# Fitting a nanobody to a rhodanese-like domain

A glutamine on one of the target's helices, flanked by an alanine and a threonine, offers an amide that can both donate and accept hydrogen bonds. The target is a rhodanese-like domain-containing protein from Actinomycetota, and the binder is a nanobody. Every structure and every effect on binding described here is computed, not measured.

Target sequence: MIIDVRTPEEFAAGYLDGAVLIDFKNPSFDAEIAKLDTTASYIVYCRSGNRSAQAAERMREVGITDITDLGSLENASAQTGVAIVQG

Starting nanobody: QVQLVETGGGLVQAGGSLRLSCAASGNDFNIFYMGWYRQAPGKQRELVAAILRDGSTNYADSVQGRFTISRDNAKNAVYLQMNSLTPEDTAVYFCNAKGLSRESYSGVYNYWGQGTQVTVSS

The predicted pose of the binder on its target:
């Protein structure tokens, strides 16, 4: 599952095709990640890598162990070959 | 799906070197992450080294400076050069790859090899 942890405004301007938005700065972030399957594999990205690193730490705290933090949207696109699309 | 085949394990004396190889077969997924994990008897599996599509690498502290991971994107292969081996490096080494479906990109798939034994004698 590809998780975009940016703001809705950032997501609207372009996101990785197939990504699910879970805004790291939203007060509901911890509740949303608690619903995730802890046995699944995740990719996390943000604008520059700061929020994705923090999001990954929070996901580990709720028992998710298979997390690949790819930092920025641009790097996540380059590493995966997945296109940046607009909604 | 993706199948991973490890080669290059074996018995080596301390101070020696080994080169592990792993090739991914099956073209249904974009492989963006390849790596090596190891598991010694009675211990949990631990990351040894990982490499991304662009060649960016990550190493466990215990192998930094002694082990070098590399990849061949054309072959979907990953290599681990292990130098200055010690008996503490004795473990089963597992190849790992993570990919995305070419069709949906919504699923991240995690693949493991069967493992190859590395034994370092004193």
């Amino acid at each position: 599952m590809i998780i975009d942890v940016r703001t809705p405004e950032e997501f609207a301007a372009g996101y990785l095709d197939g990504a699910v938005l879970i805004d790291f700065k939203n007060p509901s972030f911890d509740a949303e990640i608690a619903k995730l399957d802890t046995t699944a594999s995740y990719i996390v990205y943000c604008r520059s890598g700061n929020r994705s690193a923090q999001a990954a730490e929070r996901m580990r705290e709720v028992g998710i162990t298979d997390i690949t933090d790819l930092g920025s949207l641009e790097n996540a696109s380059a590493q995966t070959g997945v296109a940046i699309v607009q909604g | 799906q993706v199948q991973l085949v490890e080669t290059g394990g074996g018995l080596v004396q301390a101070g020696g070197s080994l080169r592990l190889s792993c090739a991914a077969s099956g073209n249904d997924f974009n492989i963006f992450y390849m790596g090596w994990y190891r598991q010694a008897p009675g211990k949990q599996r631990e990351l040894v080294a990982a490499i991304l599509r662009d060649g960016s690498t990550n190493y466990a502290d215990s192998v930094q400076g002694r082990f070098t991971i590399s990849r061949d994107n054309a072959k979907n292969a990953v290599y681990l050069q292990m130098n200055s081996l010690t008996p503490e490096d004795t473990a089963v080494y597992f190849c790992n790859a993570k990919g995305l479906s070419r069709e949906s990109y919504s699923g991240v798939y995690n693949y493991w090899g069967q493992g190859t034994q590395v034994t370092v004698s004193s």

Numbering runs sequentially along each chain, not by an antibody scheme. Each step mutates the current lead, the best design so far. We begin with a nanobody that the modelling cannot place reliably on the target.

## Step 1: Tyr105Leu and Val108Tyr

Tyr105Leu with Val108Tyr is predicted to be detrimental. The pair removes one aromatic ring from CDR3 and adds another further along. Neither this variant nor its parent docks convincingly, so contacts cannot explain the difference.

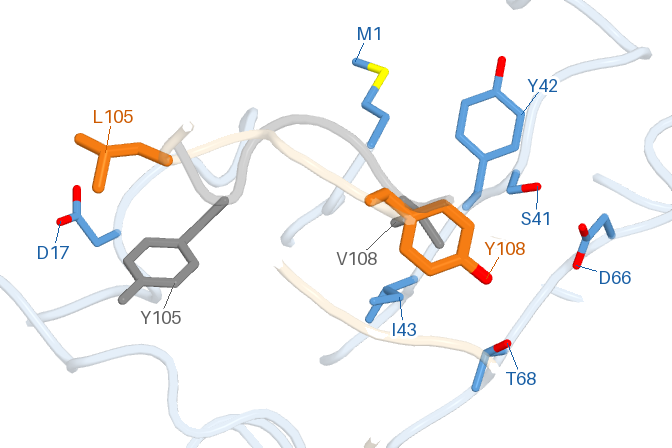
Tyr105Leu and Val108Tyr near the target's Met1, Asp17 and Ile43, with old side chains gray, new ones orange and target residues blue. Here and below, any dashes link polar atoms that lie close in one sampled model; a bond that most other predictions lack is treated as absent in the text.

## Step 2: Lys98Arg and Asn110Arg

With Lys98Arg and Asn110Arg in place, the modelled engagement is worse than the current lead's. CDR3 gains bulk and positive charge, but there is still no trustworthy pose to interpret. We keep the starting sequence.

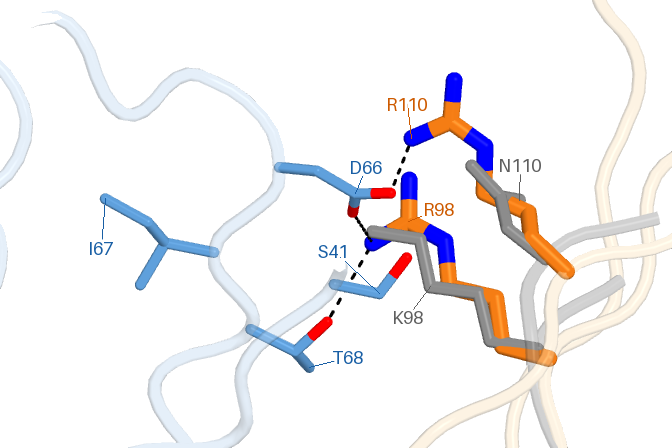
Lys98Arg and Asn110Arg with the target's Ser41, Asp66 and Thr68.

## Step 3: Asn30Arg and Leu100Val

The verdict on Asn30Arg with Leu100Val is improved predicted binding. A credible pose appears, with Arg30 in CDR1 lying against the target's Gly81 and Val100 in CDR3 against its Thr80. Arginine's reach or valine's compactness could be responsible; we cannot separate them. Both go forward.

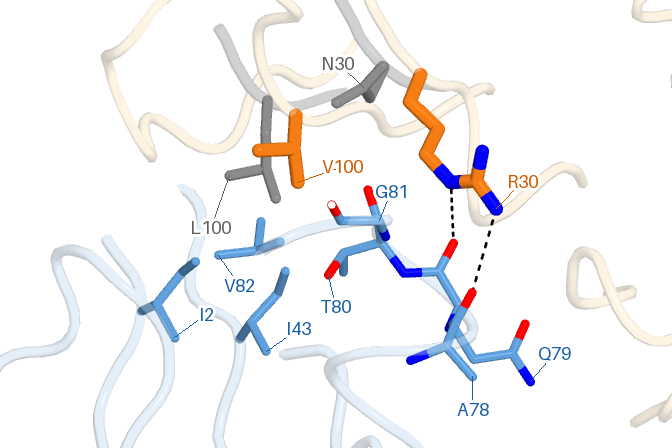
Asn30Arg and Leu100Val with the target's Thr80, Gly81 and Val82.

## Step 4: Ser106Gly

Ser106Gly tightens the computed hold on the target. The serine, in CDR3, only grazes the target's Ile2 and Gly18, and the glycine makes no consistent contact, so contacts here do not account for the gain. Perhaps glycine lets the loop bend more comfortably. This becomes the current lead.

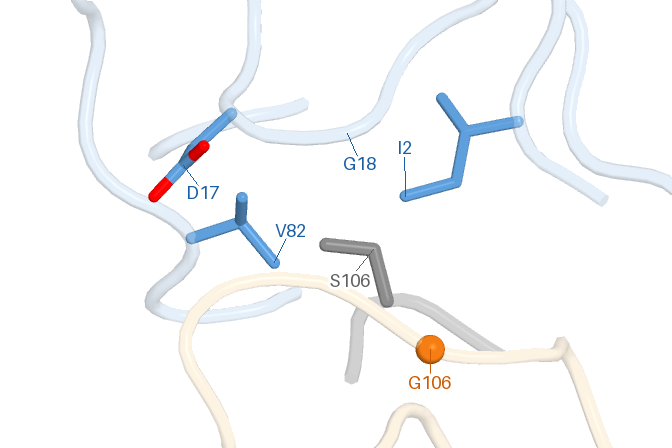
Ser106Gly with the target's Ile2, Asp17 and Gly18.

## Step 5: Phe32Leu

My read on Phe32Leu is a large loss in predicted affinity. Phe32, in CDR1, rests on the target's Ile43, Thr68 and Thr80, bridging strands and helix. With leucine the pose becomes unreliable. Hydrophobicity alone seems insufficient, and the broad, flat ring probably matters.

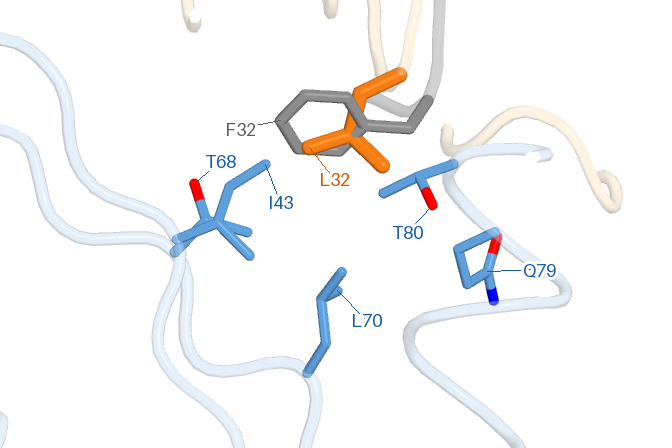
Phe32Leu with the target's Ile43, Thr68 and Thr80.

## Step 6: Phe32Pro and Val100Leu

The Phe32Pro, Val100Leu variant is expected to bind far less tightly than the current lead. It replaces the same ring and the valine now nestled against the target's Thr80 and Val82, and no dependable pose survives. Proline also constrains the backbone, but either mutation could be responsible.

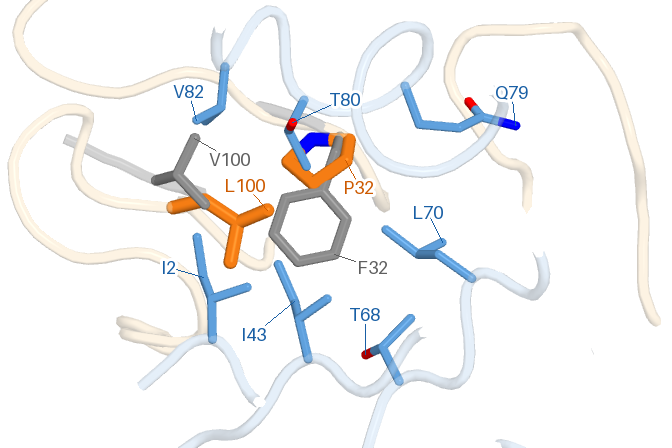
Phe32Pro and Val100Leu, laid onto the earlier design's pose, with the target's Ile43, Thr80 and Val82.

## Step 7: Leu52Val

Leu52Val comes out as strongly detrimental in the prediction. Leu52, in CDR2, touches both Leu70 and Gln79 of the target, while valine keeps only Gln79. The shorter side chain apparently cannot reach the hydrophobic partner.

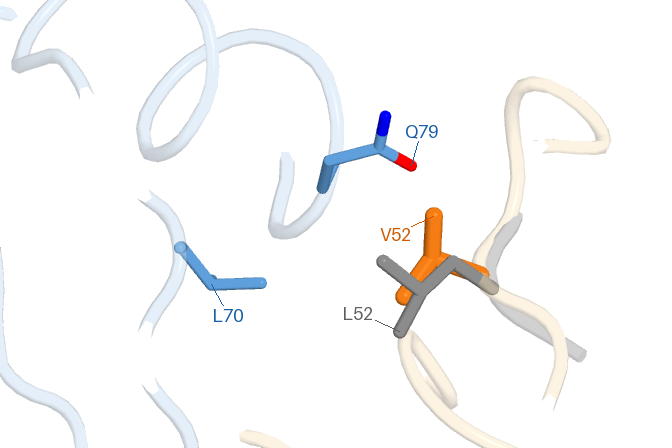
Leu52Val with the target's Leu70 and Gln79.

## Step 8: Phe32Met and Asp54Glu

With Phe32Met and Asp54Glu, modelled engagement is far worse. In the current lead, Asp54 of CDR2 sits against the target's Gln79 and hydrogen-bonds to it, both through the side chain and by a backbone bond. The variant cannot be placed with confidence. Glutamate may overreach, though losing the Phe32 ring could suffice.

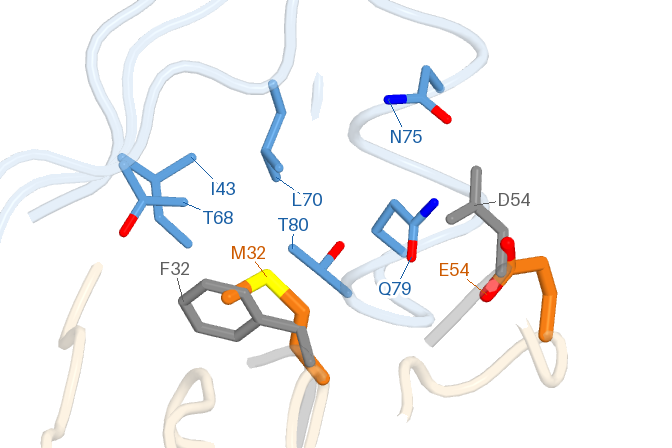
Phe32Met and Asp54Glu with the target's Ile43, Thr68 and Gln79.

## Step 9: Val100Phe

The verdict on Val100Phe is sharply reduced predicted binding. Valine fits against the target's Thr80 and Val82, whereas phenylalanine leaves the docking uncertain. I infer that there is room for a small hydrophobic group here but not a ring.

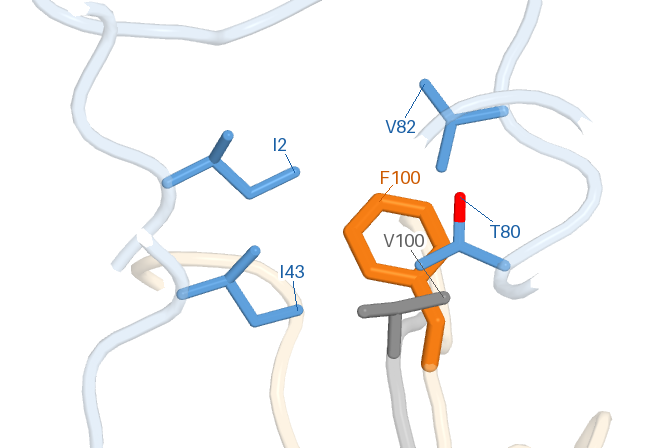
Val100Phe with the target's Thr80 and Val82.

## Step 10: Phe32His and Asp54His

Phe32His with Asp54His makes the computed hold much looser. The model no longer settles on a pose. Histidine puts a smaller, more polar ring where Phe32 meets the target's Ile43, and removes the carboxylate beside its Gln79. Either change could be costly.

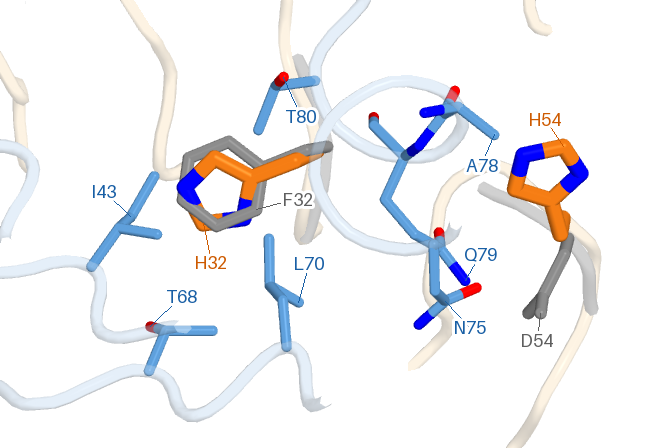
Phe32His and Asp54His with the target's Ile43, Thr68 and Gln79.

## Step 11: Ser56Arg

For Ser56Arg, I read no real difference in predicted affinity. Serine in this CDR2 position brushes the target's Gln79, and arginine brushes Asn75 as well. Elsewhere, Arg30 gains a hydrogen bond to the target's Ala78 backbone and Phe32 meets Gln79, while Val100 loses the target's Val82. The position looks peripheral, and Ser56 stays.

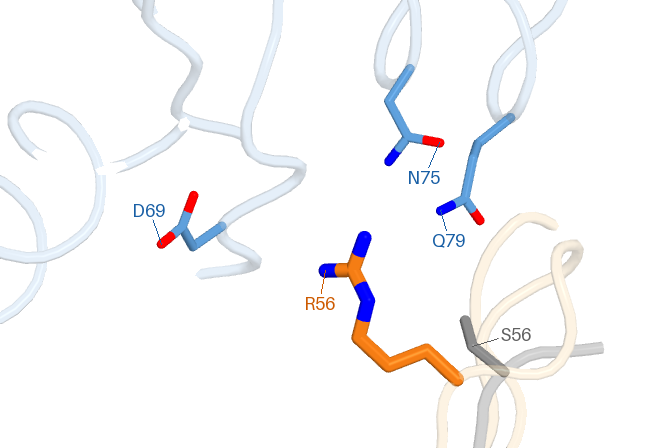
Ser56Arg with the target's Asn75 and Gln79.

## Step 12: Val108Leu

The Val108Leu variant is predicted to bind much less tightly than the current lead. Val108, in CDR3, lies against Met1, Ser41 and Ile43 on the target's strands. One extra carbon and a shifted branch point leave no reliable pose, which suggests a close steric fit.

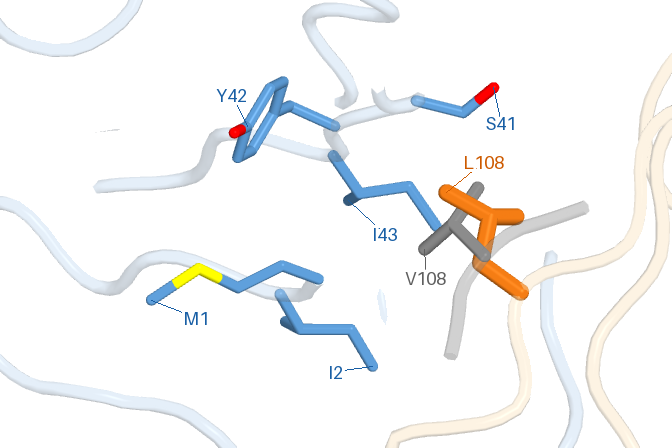
Val108Leu with the target's Met1, Ser41 and Ile43.

## Step 13: Tyr105Thr and Tyr109Gly

Tyr105Thr with Tyr109Gly is computed to be strongly beneficial. Tyr105 leans on the target's Gly18, and threonine meets Asp17 instead; position 109 skims the target's Ser41 both before and after. In CDR1, Arg30 gains a hydrogen bond to the target's Gln79 backbone and Phe32 adds its Leu70.

Shedding two bulky CDR3 rings may let the whole nanobody seat better, though neither mutation can claim the credit alone. Both enter the current lead.

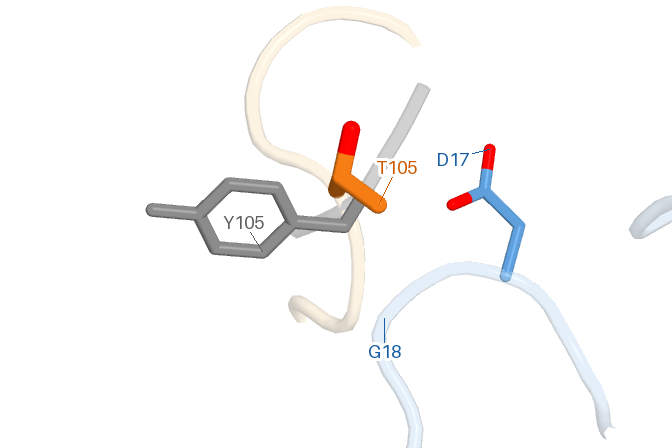
Tyr105Thr with the target's Asp17 and Gly18.

## Step 14: Phe32Ser and Gly106Arg

With Phe32Ser and Gly106Arg, the target is engaged far worse in the model. Serine can hardly replace a ring spanning the target's Ile43, Thr68, Leu70 and Thr80. Arginine may also crowd the target's Met1, Ile2, Asp17 and Gly18, which Gly106 now lightly touches. The pose is too uncertain to tell.

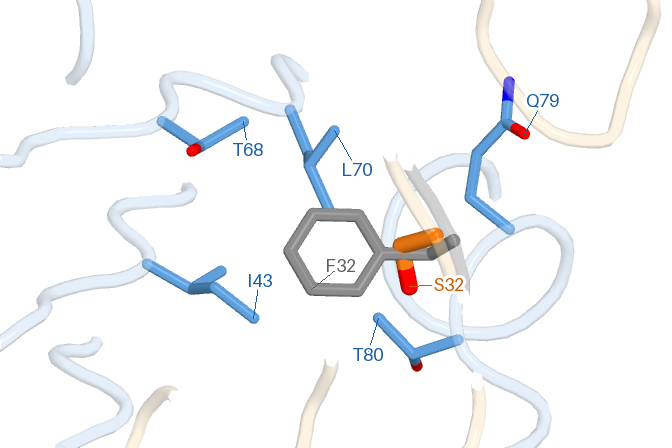
Phe32Ser, laid onto the earlier design's pose, with the target's Ile43, Thr68, Leu70 and Thr80.

## Step 15: Arg53Met and Gly106Leu

The verdict on Arg53Met with Gly106Leu is greatly reduced predicted binding. In CDR2, Met53 keeps arginine's backbone hydrogen bond to the target's Gln79 and adds packing there. Leu106 retains only a glancing contact with the target's Gly18. These contacts hardly explain so large a drop. A need for glycine at 106 would fit step 4, but losing Arg53 may contribute.

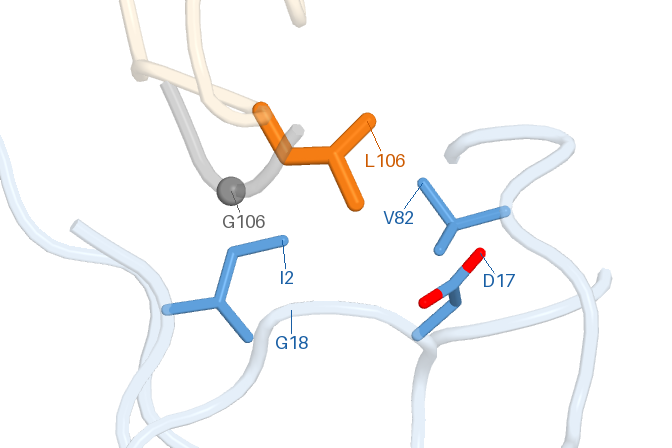
Gly106Leu with the target's Ile2, Asp17 and Gly18.

## Step 16: Phe32Tyr and Lys98Arg

Phe32Tyr with Lys98Arg leaves the computed hold much looser. Tyrosine keeps phenylalanine's contacts, adding the target's Gln79 and a hydrogen bond to its Thr68. In CDR3, Arg98 preserves lysine's hydrogen bond to Thr68 but loses the salt bridge to the target's Asp66. Arg30 also gives up its bond to the target's Gln79 backbone and its packing against Thr80.

The new contacts apparently do not repay these losses, though I cannot divide the cost between the mutations.

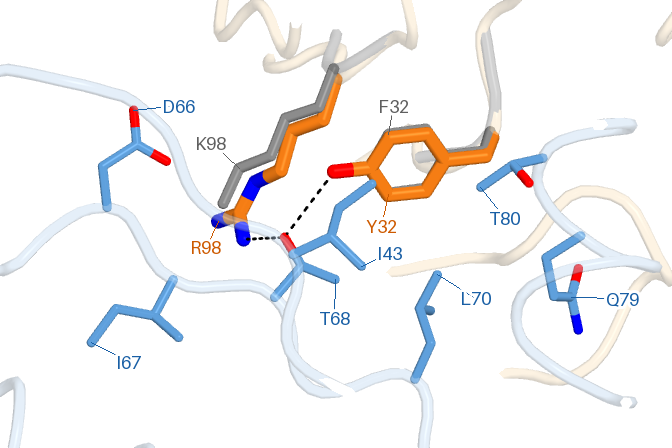
Phe32Tyr and Lys98Arg with the target's Asp66, Thr68 and Gln79.

## Step 17: Val108Gly and Asn110Leu

My read on Val108Gly with Asn110Leu is another large loss in predicted affinity. Glycine removes the side chain that covers the target's Met1, Ser41 and Ile43. Leucine cannot supply the hydrogen bond that Asn110, also in CDR3, makes to the target's Asp66. No convincing pose remains, and either loss is a plausible cause.

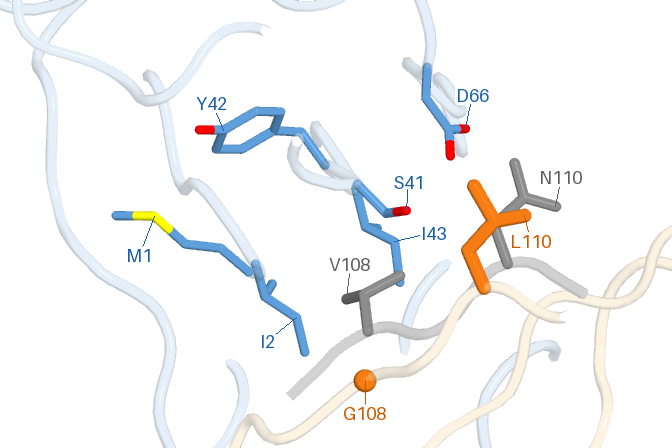
Val108Gly and Asn110Leu with the target's Met1, Ile43 and Asp66.

## What this target wants

The best design is the one from step 13, carrying Asn30Arg, Leu100Val, Tyr105Thr, Ser106Gly and Tyr109Gly. It has a confidently modelled interface and far better predicted binding than the start.

Final nanobody: QVQLVETGGGLVQAGGSLRLSCAASGNDFRIFYMGWYRQAPGKQRELVAAILRDGSTNYADSVQGRFTISRDNAKNAVYLQMNSLTPEDTAVYFCNAKGVSRESTGGVGNYWGQGTQVTVSS

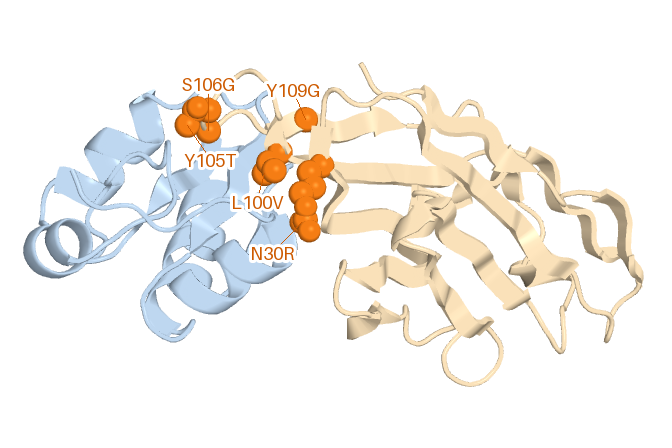
The final complex, with the target pale blue, the binder pale orange and side chains that differ from the start as orange spheres.

The predictions favor a closely fitted hydrophobic centre. The binder's Phe32 spans the target's Ile43, Thr68, Leu70 and Thr80, and its Leu52 reaches Leu70 and Gln79. Compact valines suit binder positions 100, against the target's Thr80 and Val82, and 108, against Met1, Ser41 and Ile43. Single mutations support all four choices.

Around that centre, the models favor polar partners, although these were only changed in pairs. The target's Gln79 hydrogen-bonds with the binder's Asp54 and, through a backbone bond, Arg53, while Arg30 binds the backbone of Gln79 and Thr80. The target's Asp66 takes a salt bridge from Lys98 and a hydrogen bond from Asn110. Small residues are favored along CDR3: glycine at 106 and, as a pair, Thr105 and Gly109.

On these predictions, avoid replacing Phe32, shortening Leu52, enlarging either valine or giving up the bonds to the target's Asp66 and Gln79. Even a conservative substitution can be costly here, and an added contact does not by itself mean better predicted binding.